The surface covered by this 64-residue helical minibinder is a largely hydrophobic stretch of superoxide dismutase from Reticulomyxa filosa. It is formed mostly by helices and their neighbouring loops, with aromatic side chains clustered together and a few polar groups around them. All structures and binding outcomes described here come from computation, and none has been measured.

Target sequence: MYHLTLPEVITHSSVSVEKKNAEYLKLKENKKGVLNLASQIYNYDFFWKCLTPEPKHRDRIPNDLVTSLTTYFGSVEQFKQAFATVATNHFGSGWLVYVRLVWLTWNKKEGKLQLFEGHDAENPLQHELVPLLTIDVWEHAYYLDYKNERAKFIDKFWNFVNWSFVASNLRSTTKGPQKEL

Starting binder sequence: MNILEIAHDRIMRRLALQFAETSDSDEKQALVEEFKERHKQVAEQFGNEEMMKISDKYIKLVKQ

In silico complex, binder last:
Amino acid sequence: MYHLTLPEVITHSSVSVEKKNAEYLKLKENKKGVLNLASQIYNYDFFWKCLTPEPKHRDRIPNDLVTSLTTYFGSVEQFKQAFATVATNHFGSGWLVYVRLVWLTWNKKEGKLQLFEGHDAENPLQHELVPLLTIDVWEHAYYLDYKNERAKFIDKFWNFVNWSFVASNLRSTTKGPQKEL
Amino acid sequence: MNILEIAHDRIMRRLALQFAETSDSDEKQALVEEFKERHKQVAEQFGNEEMMKISDKYIKLVKQ
Repeated sequence: MYHLTLPEVITHSSVSVEKKNAEYLKLKENKKGVLNLASQIYNYDFFWKCLTPEPKHRDRIPNDLVTSLTTYFGSVEQFKQAFATVATNHFGSGWLVYVRLVWLTWNKKEGKLQLFEGHDAENPLQHELVPLLTIDVWEHAYYLDYKNERAKFIDKFWNFVNWSFVASNLRSTTKGPQKEL
Repeated sequence: MNILEIAHDRIMRRLALQFAETSDSDEKQALVEEFKERHKQVAEQFGNEEMMKISDKYIKLVKQ
């Protein structure tokens, strides 16, 4: 007895055209859901890569990254303040937990660093922005004390940022626009 | 918990919530594979008792 995967059902020669069309429509509908899930997994994986326990990657910001942050934000500290301000701000309504990430990005079209805020499955790639750094601030709606805890989390975040990873992401964009992700 | 343990717990929790919310078998399978891969990466890179407890908590939910 054979267990056909969904792709095999679509391509298998013993399956009627009508059944192939029905399974294609299911795949298209499920593919949208899978695509949304894949985007969220990408965002979580990216956030994880932005963190490191390794002092050699977290204790120093590479000079080229310092120069870029200074150019577009005025200083590293002004960048951190701008980033933290966006990350601390409350968003949304209701009692539901929702996904919220704040990103540092490179805008290839305008040739500048910019902040981007994403909800749920949103990420910079969907807006032609190159992701450099993200924080997942996880929203638990309408707990007033959560704003203070979020600010404390953000303060701790800076001590664990993988600055080597962030710098490598920026170098990939400035070395060649056609170079990879 | 340190920031890495907090981040790991938050990520795993969200994946577990997505697993509970979806009825699509392809999405559930993708989430199972993501749980397994993340557990493997955490164990290799950051393995300590707390990280493993966090992983085990959420893997248990998606297995049964």

In the starting model, the binder's first helix lies across the aromatic cluster. Its Ile3 and Leu4 meet target Phe160, Ala7 and Ile11 rest on target Phe47 and Trp48, and Arg14 forms a salt bridge with target Asp136. The second helix runs from target Leu37 and Ile41 to Trp48 and Pro53. Each variant is made from the running best, initially this design, and compared with it.

Glu27→Ser, in the second helix, is predicted to be neutral, so the running best stays. Glutamate lies against target Leu37, which the shorter serine only grazes, while binder Arg38 replaces Val42 against target Trp48. The long side chain at position 27 seems dispensable.

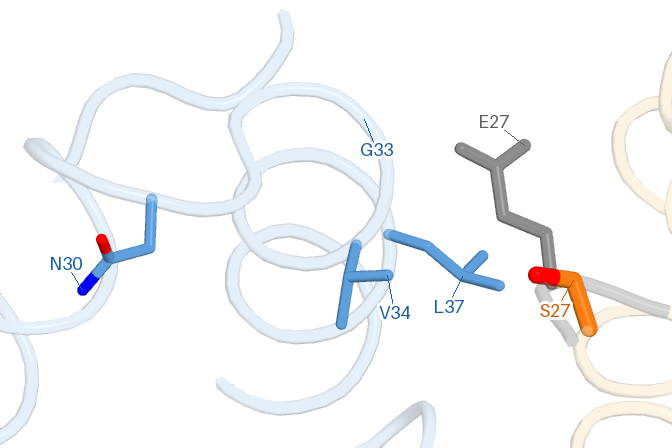
Glu27→Ser, with the old side chain in gray, the new one in orange, and target Gly33, Val34 and Leu37 in blue. These views use one predicted model apiece and draw its polar contacts as dashes; the discussion ignores those that don't recur across predictions.

With Leu4→Glu, the modelled interface deteriorates sharply. This first-helix leucine nestles among target Leu51, Thr52, Pro53 and Phe160, and the variant cannot be placed reliably. A carboxylate would have to shed water to enter this mostly nonpolar site, which probably explains the loss.

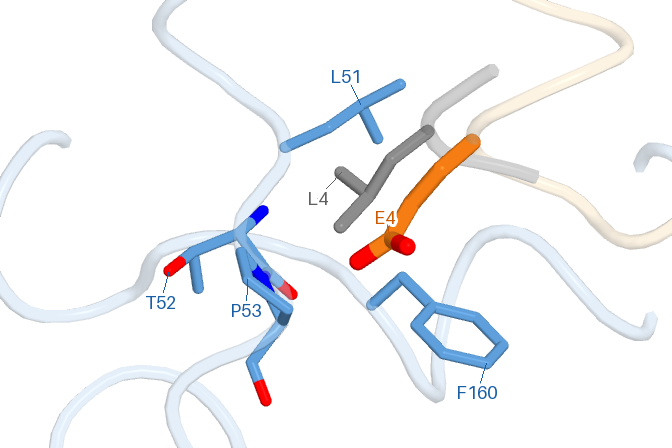
Leu4→Glu beside target Leu51, Thr52, Pro53 and Phe160.

Leu15→Met + Asp26→Asn is predicted to be deleterious. Binder Leu15 rests on target Tyr44, Asp26 has no stable partner, and the variant has no dependable binding arrangement. A more flexible side chain against the tyrosine may be costly, but the lost charge at position 26 could also matter.

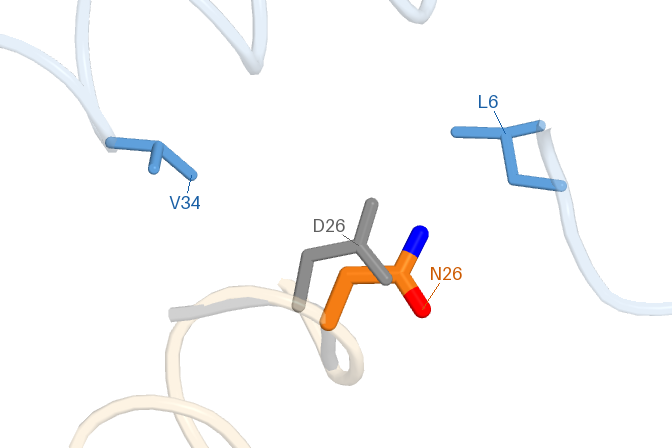
Asp26→Asn near target Leu6 and Val34, with the variant overlaid on the earlier pose.

The modelled interface deteriorates with Ile6→Met + Arg10→Tyr + Leu31→Ile. Methionine keeps the contact with target Phe153. Tyrosine gives up arginine's packing against target Trp138 and Phe153 for a hydrogen bond to Asp136, and binder Ile31 no longer reaches target Leu37 consistently. New contacts apparently fail to repay the lost packing, though no single mutation can be blamed.

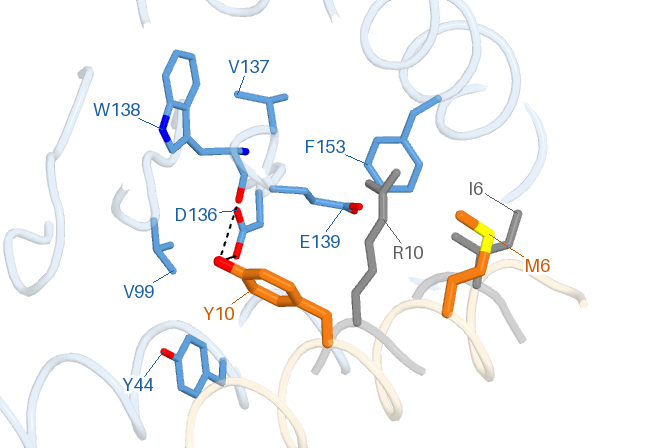
Arg10→Tyr and Ile6→Met near target Asp136, Trp138 and Phe153.

Ala7→Leu is predicted to be strongly deleterious. The alanine's methyl group points from the first helix directly at target Phe47 and Trp48, and with leucine the binder's placement becomes uncertain. A bulky, branched side chain may be hard to fit against these rings.

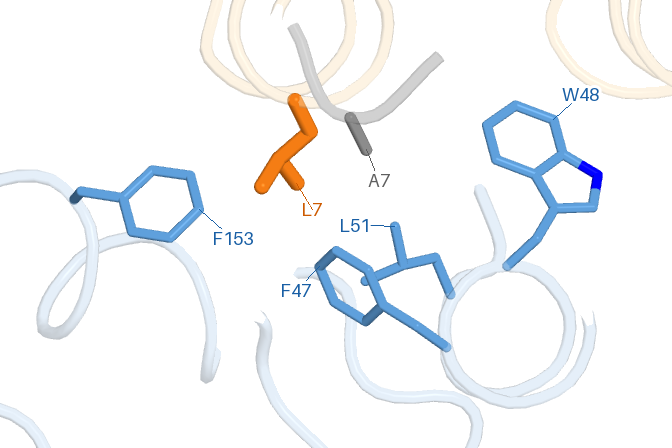
Ala7→Leu among target Phe47, Trp48, Leu51 and Phe153.

With Leu61→Lys, the modelled interface improves, and this variant becomes the running best. Position 61 is in the third helix, where neither residue holds a contact with the target. Elsewhere, binder Arg38 now leans on target Trp48 and binder Gln45 hydrogen-bonds to it. The effect is presumably indirect, and the contacts do not show how it arises.

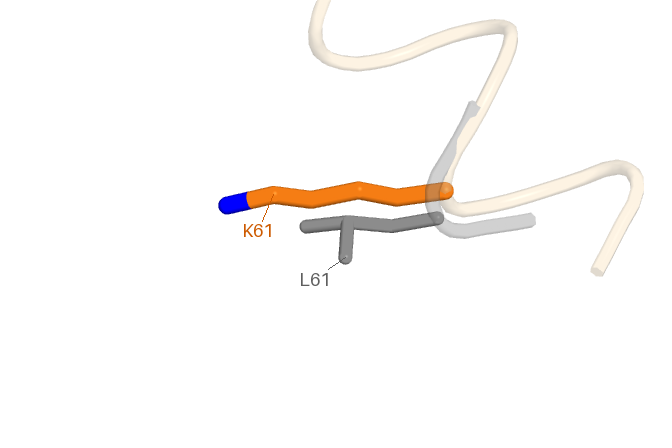
Leu61→Lys, with no target residue near enough to draw.

Arg38→Trp is predicted to be deleterious and is not kept. Both side chains reach from the second helix to target Trp48, but the binder shifts with tryptophan. A rigid indole may demand an adjustment that flexible arginine does not, so pairing aromatic rings is no guarantee of a gain.

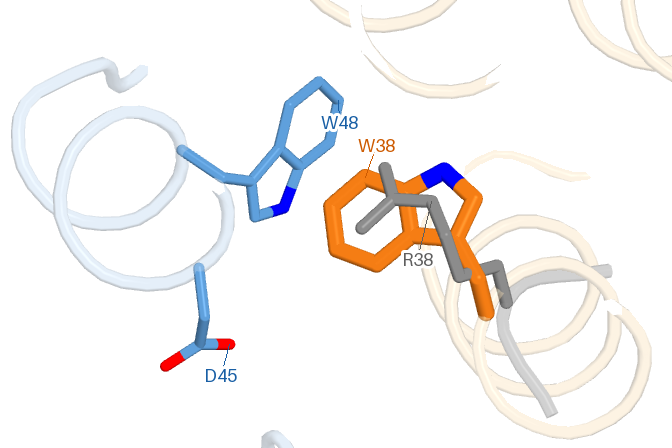
Arg38→Trp beside target Asp45 and Trp48, with the old binder overlaid on the new pose.

Glu27→Phe makes the modelled interface deteriorate severely. In the running best, the glutamate touches target Val34 and Leu37 and hydrogen-bonds to the Val34 backbone, whereas the variant finds no convincing position. Since serine was tolerated earlier, crowding by the ring is a likelier cause than loss of the charge.

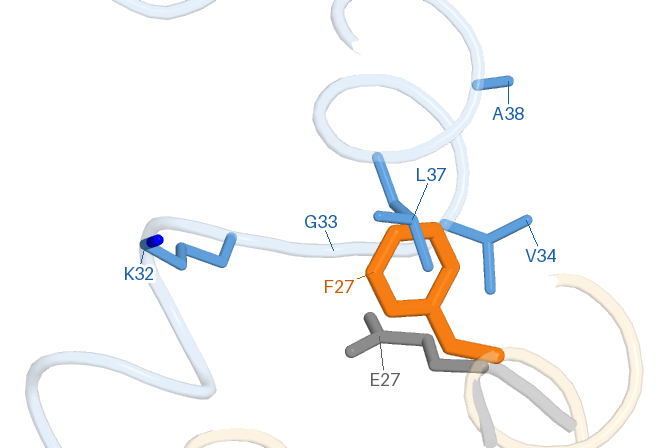
Glu27→Phe near target Gly33, Val34 and Leu37, with the variant superimposed on the earlier pose.

Gln18→Leu + Glu27→Gln + Glu34→Leu leaves the modelled interface essentially unchanged and is not carried forward. Binder Leu18 exchanges a hydrogen bond to target Gln40 for packing against Gln40 and Leu37. Binder Gln27 keeps target Leu37 but loses Val34. Binder Leu34 still touches target Ile41 and removes a negative charge near target Asp45. These gains and losses may cancel, together with lost contacts from binder Val42 and Gln45 to target Trp48.

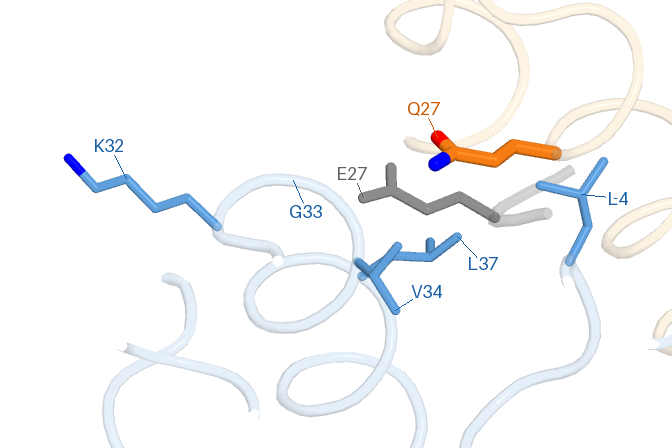
Glu27→Gln beside target Gly33, Val34 and Leu37.

For Ile3→Arg + Leu4→Asn + Arg13→Tyr, the prediction is strongly deleterious. Binder Ile3 and Leu4 cover the patch around target Phe160, and Arg13 lies against target Trp138. No trustworthy pose remains after the change. Polar replacements on that patch are plausible culprits, as with Leu4→Glu, but the tyrosine may contribute.

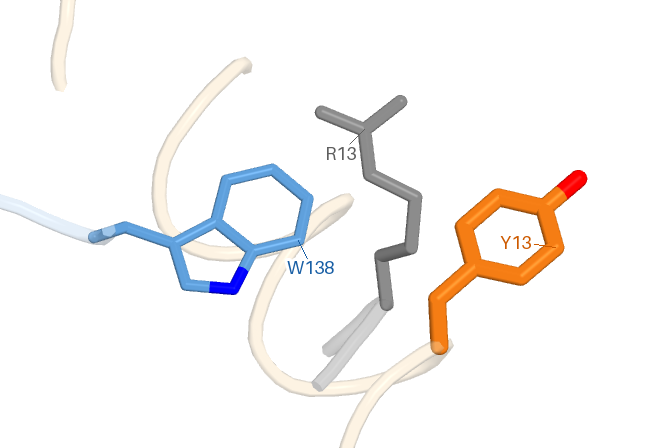
Arg13→Tyr beside target Trp138, with the variant placed on the earlier pose.

With Arg13→Lys + Leu31→Phe, the modelled interface deteriorates greatly. The original residues touch target Trp138 and Leu37, respectively, and the variant cannot be positioned with confidence. Lysine lacks arginine's flat guanidinium group, which suits an aromatic face, and phenylalanine may be too broad for leucine's place. Either could be responsible.

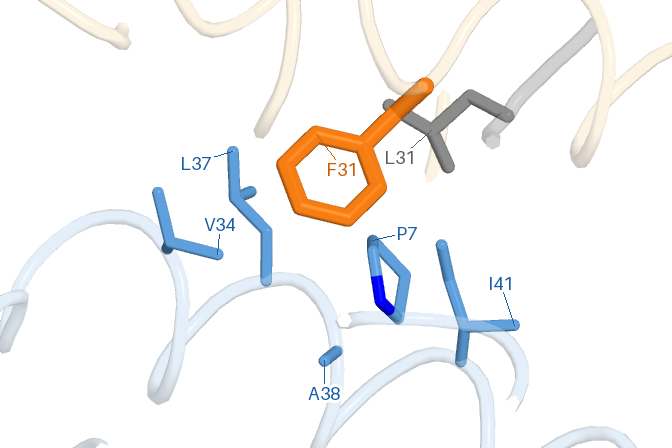
Leu31→Phe near target Val34, Leu37, Ala38 and Ile41.

Asp26→Glu + Ala30→Ile is predicted to be beneficial, and both mutations join Lys61 in the running best. Neither original residue makes a lasting target contact. Now Glu26 reaches target Val34 and Ile30 meets target Leu37, although binder Ile11 loses target Phe47. The larger side chains appear to extend the second helix's coverage of this aliphatic patch, but their separate contributions are unknown.

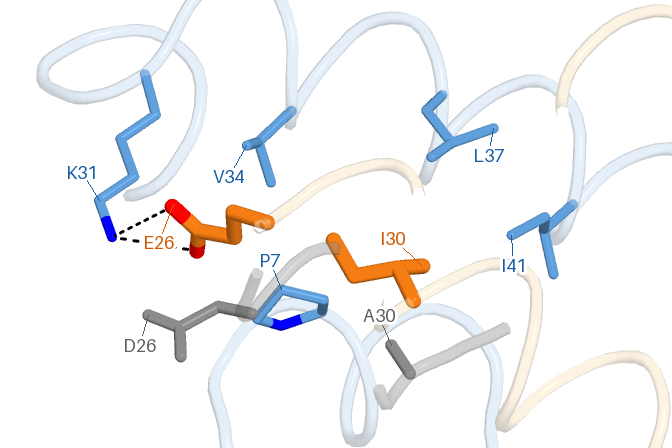
Ala30→Ile and Asp26→Glu near target Lys31, Val34, Leu37 and Ile41.

Under Ala7→Met, the modelled interface deteriorates sharply. Methionine keeps target Phe47 and reaches Leu51 and Phe153, but loses alanine's contact with Trp48, which binder Met51 now touches. In this setting, the longer side chain may disturb how the first helix sits against the tryptophan.

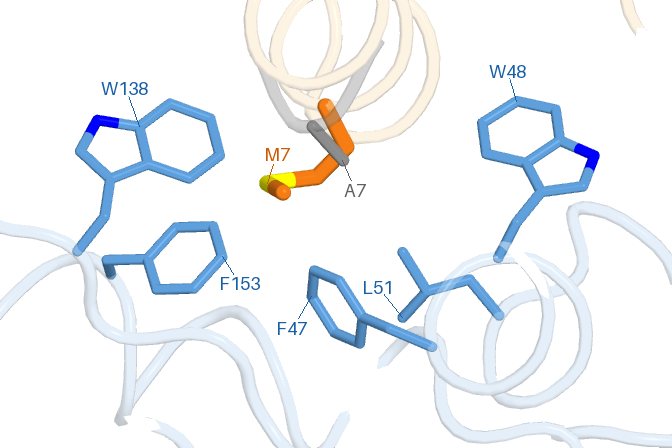
Ala7→Met among target Phe47, Trp48, Leu51 and Phe153.

Ala7→Leu, made on the current running best, is again predicted to be strongly deleterious. This time leucine is seen touching target Phe47, Trp48 and additionally Leu51, while binder Gln45 loses its hydrogen bond to Trp48. Reaching more hydrophobic neighbours does not seem to compensate for an awkward shape.

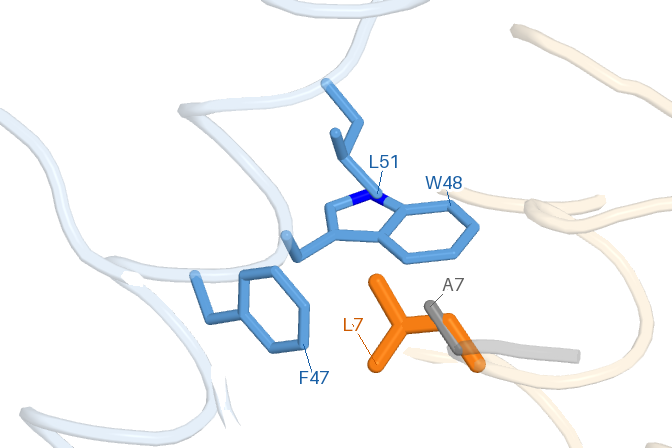
Ala7→Leu beside target Phe47, Trp48 and Leu51.

Leu15→Ala + Glu26→Pro is predicted to be neutral, and the running best stands. The mutated positions let go of target Tyr44 and Val34. The binder shifts, bringing its Ile6 and Ala7 against target Trp138 while its Ile3 and Leu4 lose some contacts. The new packing may offset what is surrendered.

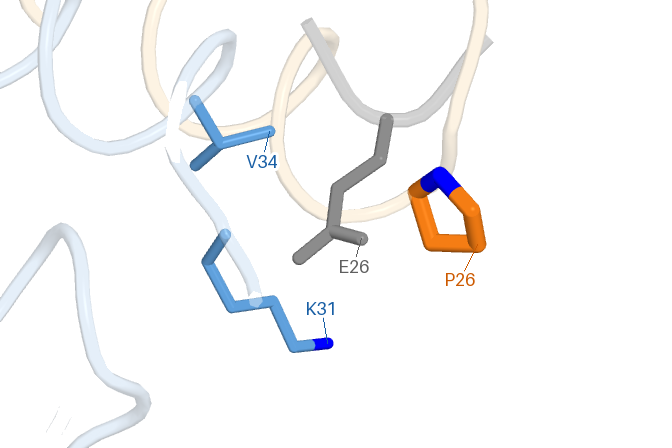
Glu26→Pro near target Lys31 and Val34.

With Ala7→Met + Glu34→Asp + Glu37→Ala, the modelled interface improves, giving a new running best. Methionine now retains both target Phe47 and Trp48 and adds Phe153. Binder Asp34 still touches target Ile41, and position 37 has no regular partner before or after. Binder Ile11 regains target Phe47, Arg14 hydrogen-bonds to target Tyr44, and Ile30 reaches target Ile41, though Leu4 and Gln45 give up contacts.

Because methionine alone was predicted to be strongly deleterious, one or both accompanying mutations must matter. Trimming acidic side chains on the second helix may let the binder settle differently, but their own contacts do not explain the reversal.

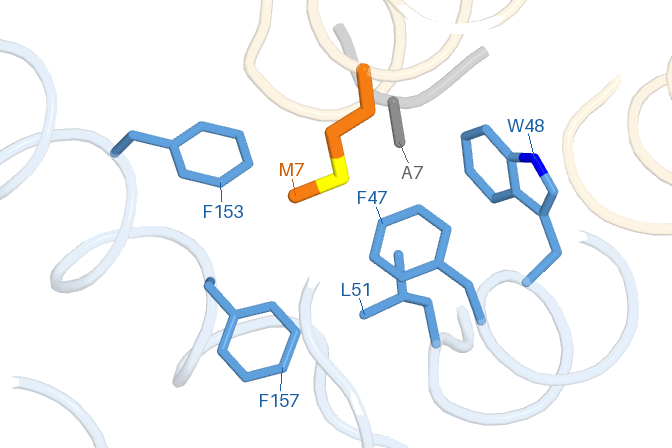
Ala7→Met with target Phe47, Trp48, Leu51, Phe153 and Phe157.

Glu33→Asp + Phe35→Leu makes no appreciable difference to the modelled interface and is not adopted. Neither second-helix position engages the target steadily in either form. Binder Arg14 loses its salt bridge to target Asp136 and its contact with Trp138, and binder Ile30 leaves target Ile41, suggesting that these interactions are not indispensable.

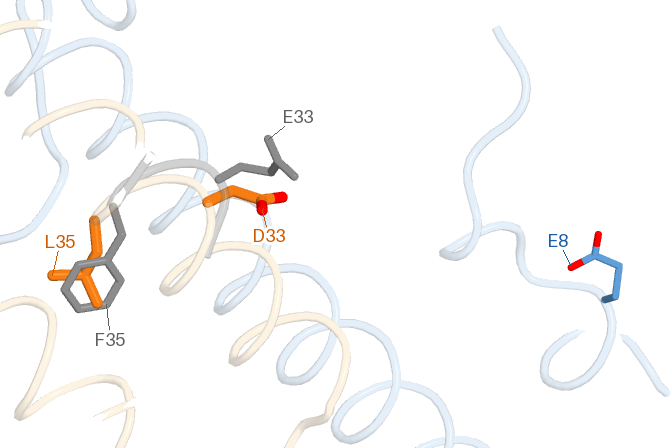
Glu33→Asp and Phe35→Leu with target Glu8.

Ile6→Lys + Ala20→Ser + Met52→Asp is predicted to be neutral, leaving the running best in place. None of the replaced residues has a persistent target contact at this stage, nor do the new serine and aspartate. Binder Lys6 and Arg10 both form salt bridges with target Glu149. Such pairs often gain little when water competes for the charges, which may be the case here.

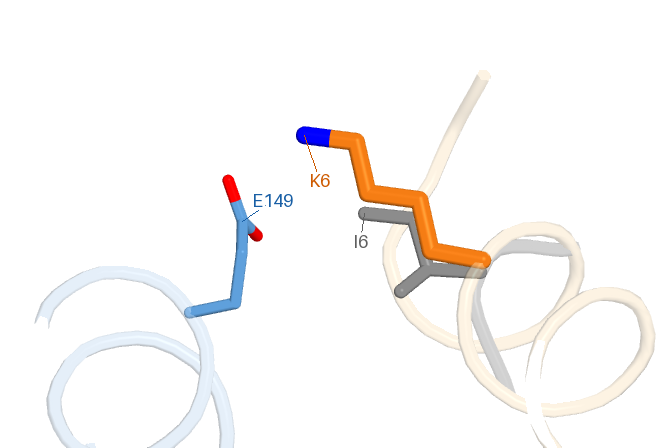
Ile6→Lys beside target Glu149.

The best design overall carries Ala7→Met + Asp26→Glu + Ala30→Ile + Glu34→Asp + Glu37→Ala + Leu61→Lys. Its modelled interface is greatly improved over the start and is predicted with confidence.

Final binder sequence: MNILEIMHDRIMRRLALQFAETSDSEEKQILVEDFKARHKQVAEQFGNEEMMKISDKYIKKVKQ

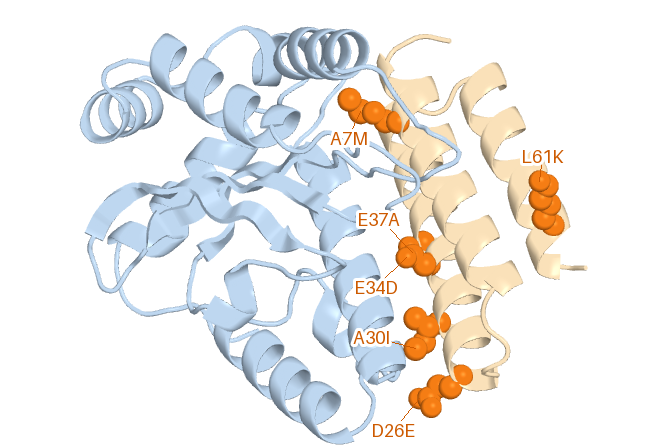
The whole final complex, with the target in pale blue, the binder in pale orange, and side chains that differ from the start as orange spheres.

The predictions favor a binder whose first helix fits closely over the target's aromatic cluster. That means nonpolar Ile3 and Leu4 against target Phe160, and Ile11 against target Tyr44, Phe47 and Trp48. Position 7 accepts alanine, or methionine when accompanied by Glu34→Asp + Glu37→Ala. Alongside, binder Arg14 and Gln18 supply polar partners for target Asp136 and Gln40.

On the second helix, the favored design sets aliphatic Ile30 and Leu31 against target Leu37, while Glu26 touches target Val34 and pairs with Lys31. Binder Val42 and Phe46 cover target Trp48, and arginine is preferred to tryptophan at position 38. Away from the interface, lysine is preferred to leucine at position 61.

The same predictions argue against a negative charge at binder position 4, leucine or an unaccompanied methionine at 7, and phenylalanine at 27. Less certainly, since they came with other mutations, polar residues at 3 and 4 and aromatic replacements at 10, 13 and 31 are best avoided. In these models, well-fitted nonpolar coverage appears to count for more than added bulk or extra salt bridges.